# Designing a minibinder for a DUF4902 domain-containing protein

The target is a DUF4902 domain-containing protein from Herbaspirillum huttiense.

Target sequence: MTTPHFDRHISVWMEKLDSSIWLECDGMTRCLSMLLTRLAVPHQVLIGQLTLRGAESPLHWWIQLADGRLIDLRARMWLGHSREVPHGLFSPTPHMLYRATNTLVVEIDPWLFQVLSGQSMEEFF

Starting binder sequence: MTPRERRRQRRAELREYTDDELEDLLSQLEFMIEVYDEMGGPHAAERKATLEEAADMVRAELRRR

Folding the sequences together gives this model.
């Protein structure tokens, strides 16, 4: 069950991770998944492609929450920095064609979190 | 914290890991390195270097055991 407090909490996480410019879609998604897992939030790590208005990403990673919303902070690295390209926590629209080909379970590992993000996992709680 | 201090801390933290945990961690790092070329990205070389350094630390700790 998600709430406005949950959304605000996720927004803080996203802002902190987004500042790590070295963190690309795979590492970003792993870090987000570890944080969600620690709070026992149901989600899936999805791997595949995003197509938007005929432009298709290479292999891309994102989160899908149980309520159907997605978290994606790195679609713009592939598809451009325009308002049309999704960023953050959002409900997908029909023209955002997220096609998952694989899924992955990410185990919590604070050491790996620090390597990937440059930040301590403890700082997020 | 300086990069040198961070690397020292990372090595020290690995000593608290079990052999099984180190093997799992190394497997994850190697997988990430292997699929990296398929994804690419504007920081690909730097990110791969970071992962290789991390994997080297894990391998070194396993050899020490």
């Amino acid at each position: 069950m998600t709430t406005p407090h949950f959304d605000r909490h996720i927004s803080v996480w996203m802002e902190k991770l987004d500042s790590s410019i070295w963190l690309e879609c795979d590492g970003m998604t792993r870090c987000l998944s570890m944080l969600l897992t620690r709070l026992a939030v149901p989600h899936q790590v999805l791997i595949g492609q995003l197509t938007l208005r005929g432009a298709e990403s290479p292999l891309h990673w994102w989160i899908q929450l149980a309520d159907g919303r997605l978290i994606d902070l790195r679609a713009r690295m592939w598809l451009g920095h325009s308002r049309e390209v999704p960023h953050g926590l959002f409900s997908p629209t029909p023209h955002m064609l997220y096609r998952a080909t694989n899924t992955l379970v990410v185990e919590i590992d604070p050491w790996l979190f620090q390597v990937l993000s440059g930040q301590s996992m403890e700082e997020f709680f | 914290m300086t990069p040198r201090e961070r690397r020292r801390q990372r090595r020290a933290e690995l000593r608290e890991y079990t052999d099984d945990e180190l093997e799992d961690l190394l497997s994850q790092l190697e997988f990430m390195i292997e699929v990296y070329d398929e994804m690419g990205g504007p920081h690909a070389a730097e990110r791969k270097a970071t992962l290789e350094e991390a994997a080297d630390m894990v391998r070194a700790e396993l050899r020490r055991r």

Every structure and binding effect described here is a computed prediction, not a measurement.

## Binder helix 2 and its surroundings

Should the binder mutation M32A be avoided? Yes, predicted binding falls far below that of the starting design. In helix 2, M32 lies against target R30 and L116, whereas alanine only grazes target D26. Binder R47 also loses its salt bridge to D26. This site probably needs a longer hydrophobic side chain, and the starting design remains the current lead.

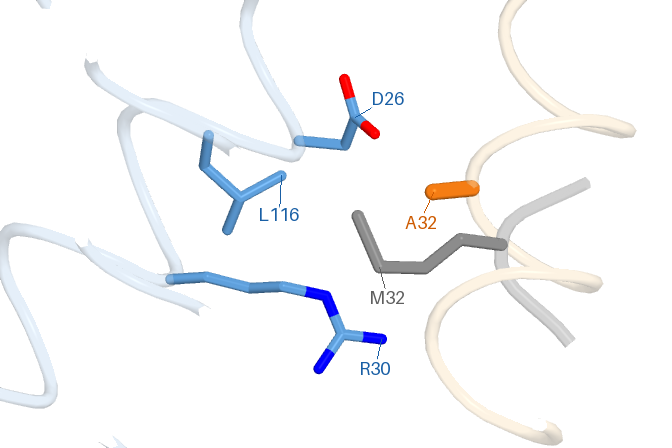
M32A, with the old side chain in gray, the new one in orange and target D26, R30 and L116 in blue. Only one of the repeated predictions is pictured each time, with dashes for its possible hydrogen bonds; the description keeps to bonds found in a majority of the models.

Does V35S strengthen the binder's hold on the target? Yes, predicted binding is stronger, and this variant becomes the current lead. The mutation puts a small polar side chain in place of a branched hydrophobic one in helix 2. Neither touches the target consistently at this step, so the contacts do not explain the gain.

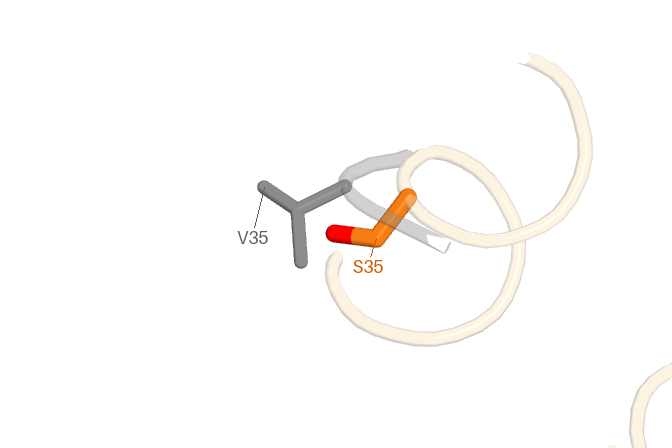
V35S, with no target residue near enough to be drawn.

Is a variant combining Y36F, M39V, H43T and A54K better, worse or tied? Far worse, by prediction, so it is dropped. In the current lead, Y36 hydrogen-bonds to target D26, A54 sits against target W111 and V115, and M39 and H43 make only glancing contacts. The variant cannot be placed reliably on the target. Losing the hydroxyl at 36 or crowding lysine into a hydrophobic site could hurt, but no mutation is isolated.

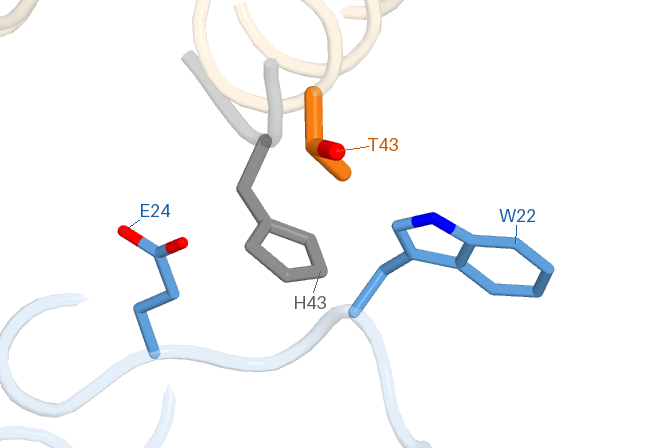
H43T near target W22 and E24, with the variant laid onto the earlier design's pose.

Would swapping the current lead for the Y36K variant improve binding? Yes, it is a predicted improvement, and it is carried forward. Tyrosine's hydrogen bond to target D26 gives way to salt bridges with target E24 and D26, and binder H43 settles against E24. A flexible, positively charged side chain appears to suit this acidic patch.

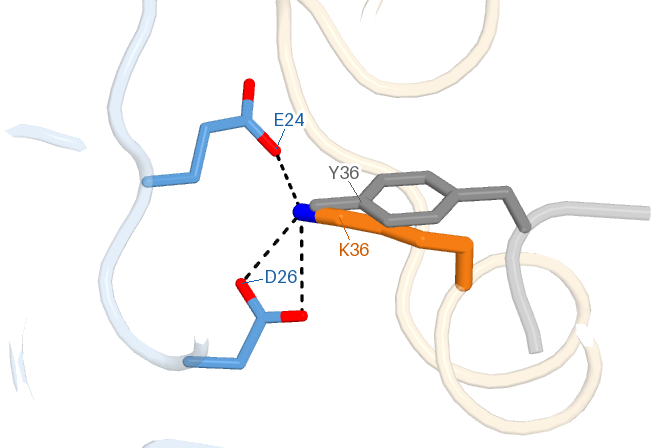
Y36K beside target E24 and D26.

## The surfaces around target W111 and E24

True or false: with E13R, the binder holds the target less well than the current lead? False; predicted binding is about the same, and the mutation is not kept. In helix 1, E13 rests on target W111, which arginine only brushes. Binder R10 gains a hydrogen bond to the backbone of target Q114, perhaps compensating.

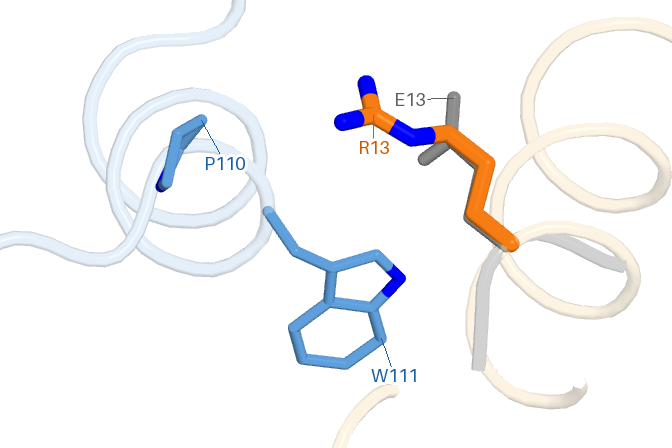
E13R with target P110 and W111.

Does the G41D variant bind more poorly, as a colleague suspects? Yes, predicted binding is far weaker, so glycine stays. This loop residue skims target E24 and W78, and aspartate brings a negative charge close to E24. Binder H43 loses its backbone hydrogen bond to E24, while binder M39 and P42 lose contact with target D26 and M77, respectively. Charge repulsion, possibly with the loss of glycine's flexibility, seems to unsettle the loop.

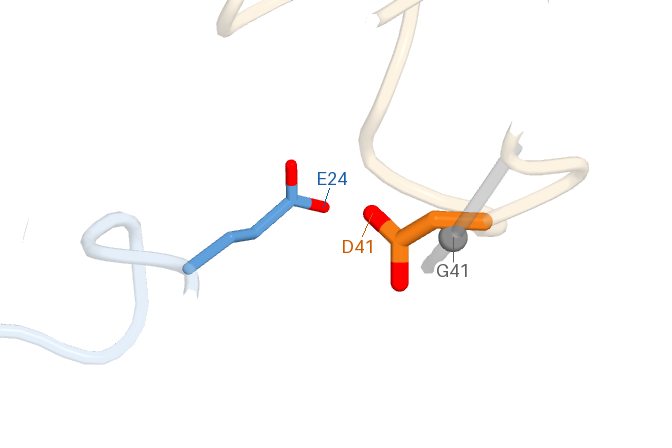
G41D near target E24, with the old binder laid onto the new pose.

Should L25F be avoided? Yes, predicted binding drops, and leucine is retained. In helix 2, L25 fits against target W111 and L112. Phenylalanine keeps those partners and also reaches target D109, but binder Y17 loses its hydrogen bond and packing with D109. The bulkier ring may disturb its neighbors' fit.

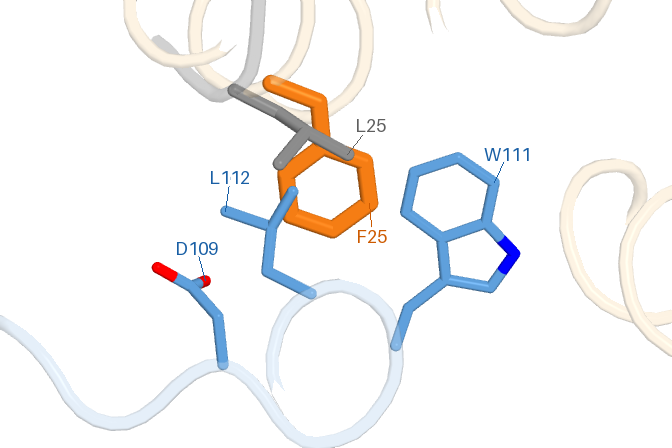
L25F among target D109, W111 and L112.

Do R10Y, L29A, M32L and E46H together strengthen the hold on the target? Yes, predicted binding improves, and all four enter the current lead. Y10 keeps arginine's contacts with target W111 and V115, lies against target Q114 and now hydrogen-bonds to that residue's backbone. L32 adds target I108 to methionine's contacts with target R30 and L112. H46 meets target W22, where glutamate had no lasting partner, while binder position 29 stays marginal. Broader packing plausibly helps, but this step cannot assign credit to any one mutation.

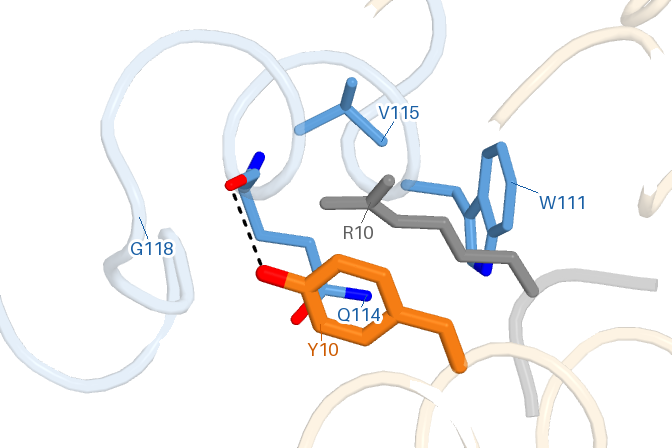
R10Y with target W111, Q114, V115 and G118.

## The binder side chains encircling target W111

Does M57Y come out better, worse or tied? Tied, in the prediction, so methionine stays. In helix 3, M57 leans on target W111, while tyrosine finds no consistent partner. Binder Y10 loses hydrogen bonds to target W111 and Q114, but binder E13 and Q9 gain bonds to those same residues, which may balance the loss.

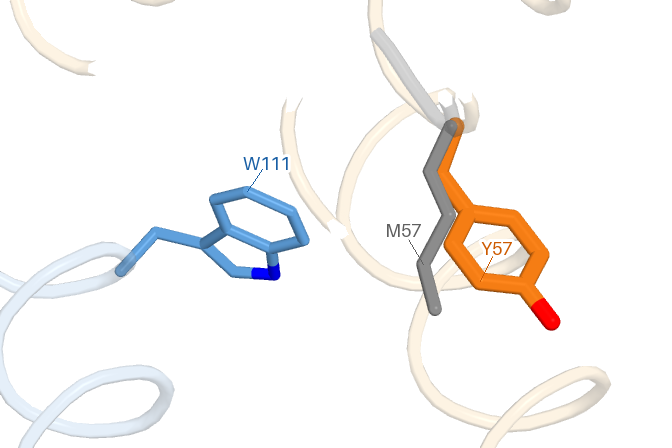
M57Y near target W111.

Would replacing the current lead with the L14V variant improve binding? No, it is predicted to be a lateral move and is not adopted. Both side chains reach target W111 from helix 1, and binder E13 gains a hydrogen bond to that tryptophan. A smaller hydrophobic residue seems sufficient here.

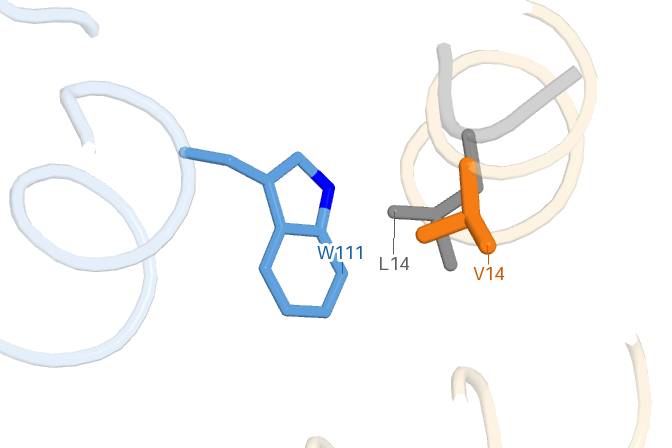
L14V beside target W111.

True or false: Y17M weakens binding relative to the current lead? False; the variant is expected to bind about as well, and tyrosine stays. From a binder loop, Y17 touches and hydrogen-bonds to target D109, whereas methionine rests on target W111. Hydrophobic contact apparently can stand in for the polar one.

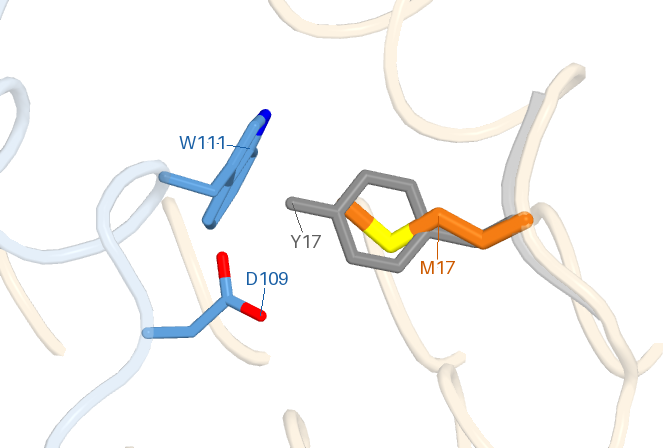
Y17M with target D109 and W111.

Is a colleague right to expect poorer binding when E13R is tried on the lead that now carries Y10? No, predicted binding is comparable, and the mutation is again left out. Glutamate contacts target W111 and hydrogen-bonds to target Q114, while arginine only grazes these and target E122. Both steps suggest that little depends on the charge at binder position 13.

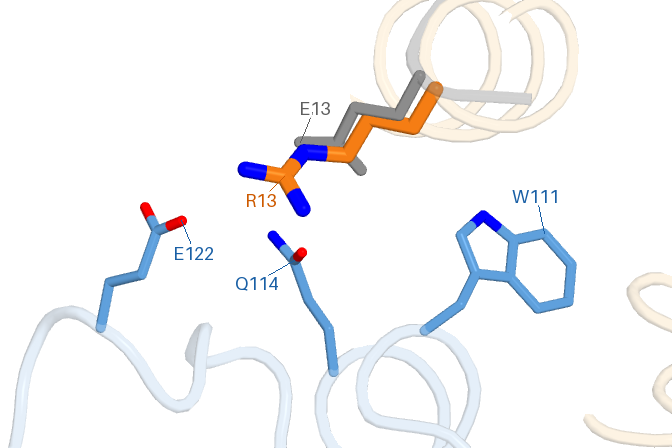
E13R with target W111, Q114 and E122.

## Across the binder's helices and the loop after helix 2

Should the combination of L25V, P42V, A44M and L51R be avoided? Yes, predicted binding drops steeply, and none is kept. V25 loses leucine's contact with target L112, and V42 gives up proline's seat against target E24, M77 and W78. Binder position 44 stays peripheral. R51 replaces faint contacts with target V115 and L116 with salt bridges to target E24 and D26, but binder K36 loses its own bridge to D26. The lost packing may outweigh the new charge pairing, though the effects cannot be separated.

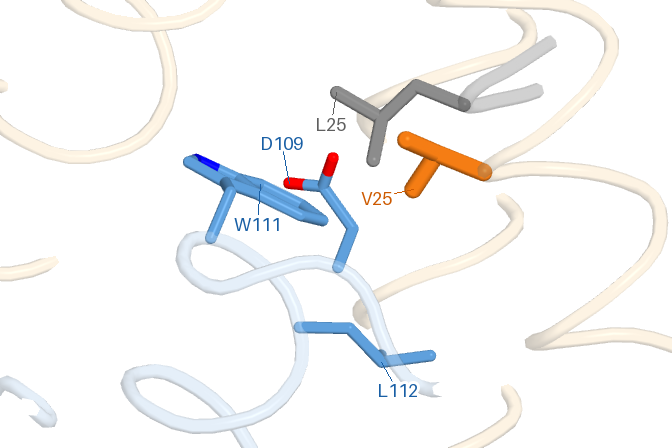
L25V among target D109, W111 and L112.

Does R47L tighten the binder's grip? No, predicted binding stays roughly where it was, and the current lead stands. In helix 3, R47 lies against target W22 and hydrogen-bonds to the backbones of target W22 and L116. Leucine merely brushes L116, but binder L51 now presses against it, possibly offsetting the lost bonds.

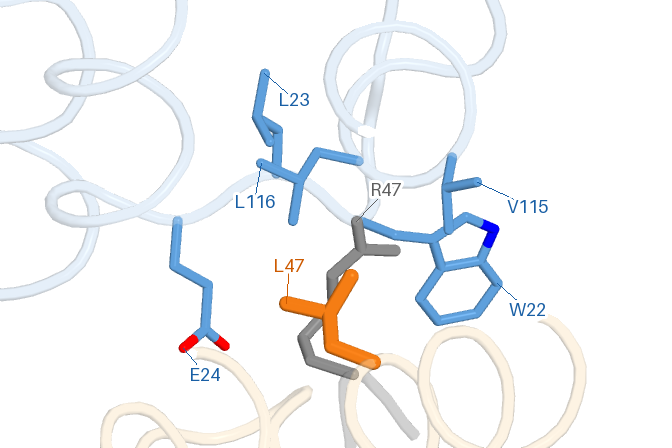
R47L with target W22, L23, E24, V115 and L116.

Is V58G better, worse or a tie? A predicted tie, so valine remains. V58 touches target W111 from helix 3, and glycine makes no lasting contact. Binder L32 also parts from target L112, while binder E13 gains a hydrogen bond to W111. The valine contact appears dispensable.

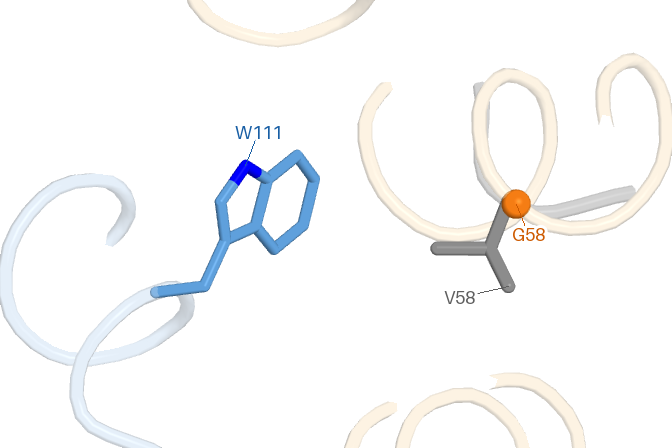
V58G near target W111.

Would trading the current lead for the A54D variant improve binding? No, it is a large predicted setback and is discarded. Aspartate sits against target W111 and V115 just as alanine does, but burying a charge on that hydrophobic surface is probably costly. Other contacts shift too: binder Y10 loses its hydrogen bond to the backbone of target Q114, and binder Q28 leaves target I108. The poor result for the earlier variant containing A54K fits this reading.

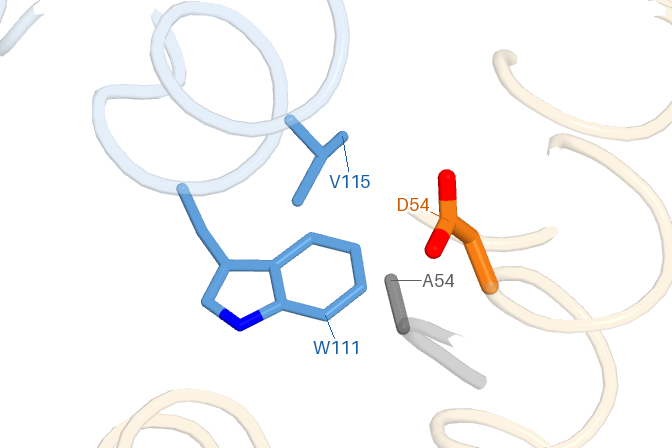
A54D beside target W111 and V115.

True or false: with F31I, L32M, M39E and H46F, the binder holds the target less well? True, predicted binding is weaker, and the set is dropped. M39 nestles among target D26, L59, W61 and W78, while glutamate keeps only L59. M32 trades target I108 for L116, I31 loses a faint contact with target R30, and F46 still meets target W22. Binder S35 also loses the hydrogen bond it makes to R30 in the current lead. A negative charge in a largely hydrophobic site beside target D26 is a plausible cause, but M39E is not tested alone.

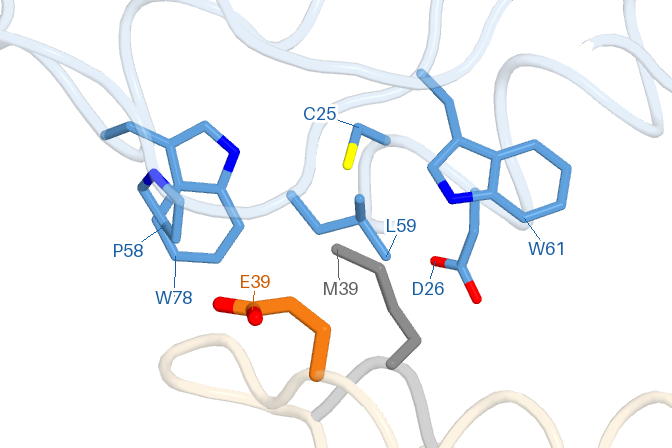
M39E with target C25, D26, P58, L59, W61 and W78.

Should Y10F be avoided? Not necessarily; it is predicted to be neutral, though tyrosine is retained. Phenylalanine preserves the packing against target W111, Q114 and V115 and the backbone hydrogen bond to W111. Hydrogen bonds to Q114 from binder positions 10 and 13 disappear, suggesting that the tyrosine hydroxyl adds little.

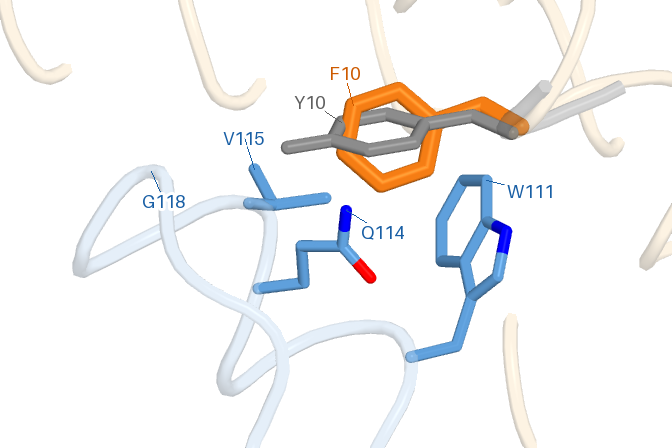
Y10F with target W111, Q114, V115 and G118.

## The whole interface

The best design carries R10Y, L29A, M32L, V35S, Y36K and E46H. It is predicted to bind far better than the starting design, and its interface is modelled with confidence.

Final binder sequence: MTPRERRRQYRAELREYTDDELEDLLSQAEFLIESKDEMGGPHAAHRKATLEEAADMVRAELRRR

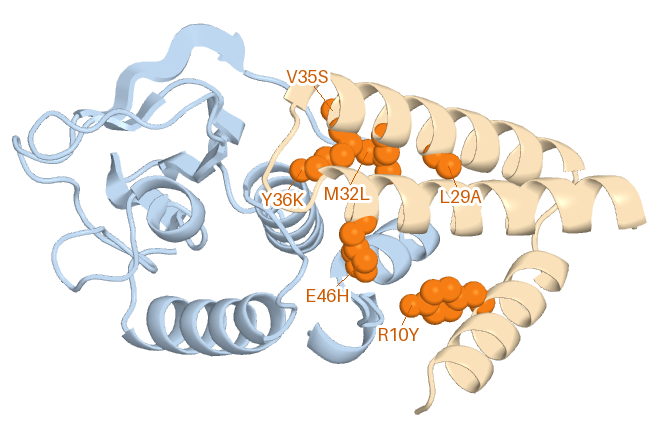
The final complex, with the target in pale blue, the binder in pale orange and side chains that differ from the start as orange spheres.

What does this target want from a binder? Around target W111, L112 and V115, the predictions favor a closely fitted hydrophobic surface: a small, uncharged alanine at binder position 54 and leucine rather than phenylalanine at 25. Tyrosine and phenylalanine serve about equally at binder position 10. At 32, they favor a hydrophobic side chain long enough to reach target R30, such as leucine or methionine.

Near target E24 and D26, they favor lysine at binder position 36, with serine preferred to valine next door at 35. Binder M39 and P42 cover the adjoining patch around target W78, although the evidence for each comes only from combined mutations. Binder positions 13, 14, 17, 47, 57 and 58 each tolerate the replacement tried.

The predictions argue most clearly against shrinking binder position 32 to alanine, replacing the loop glycine at 41 with an acid beside target E24, and placing a negative charge at 54 against target W111 and V115.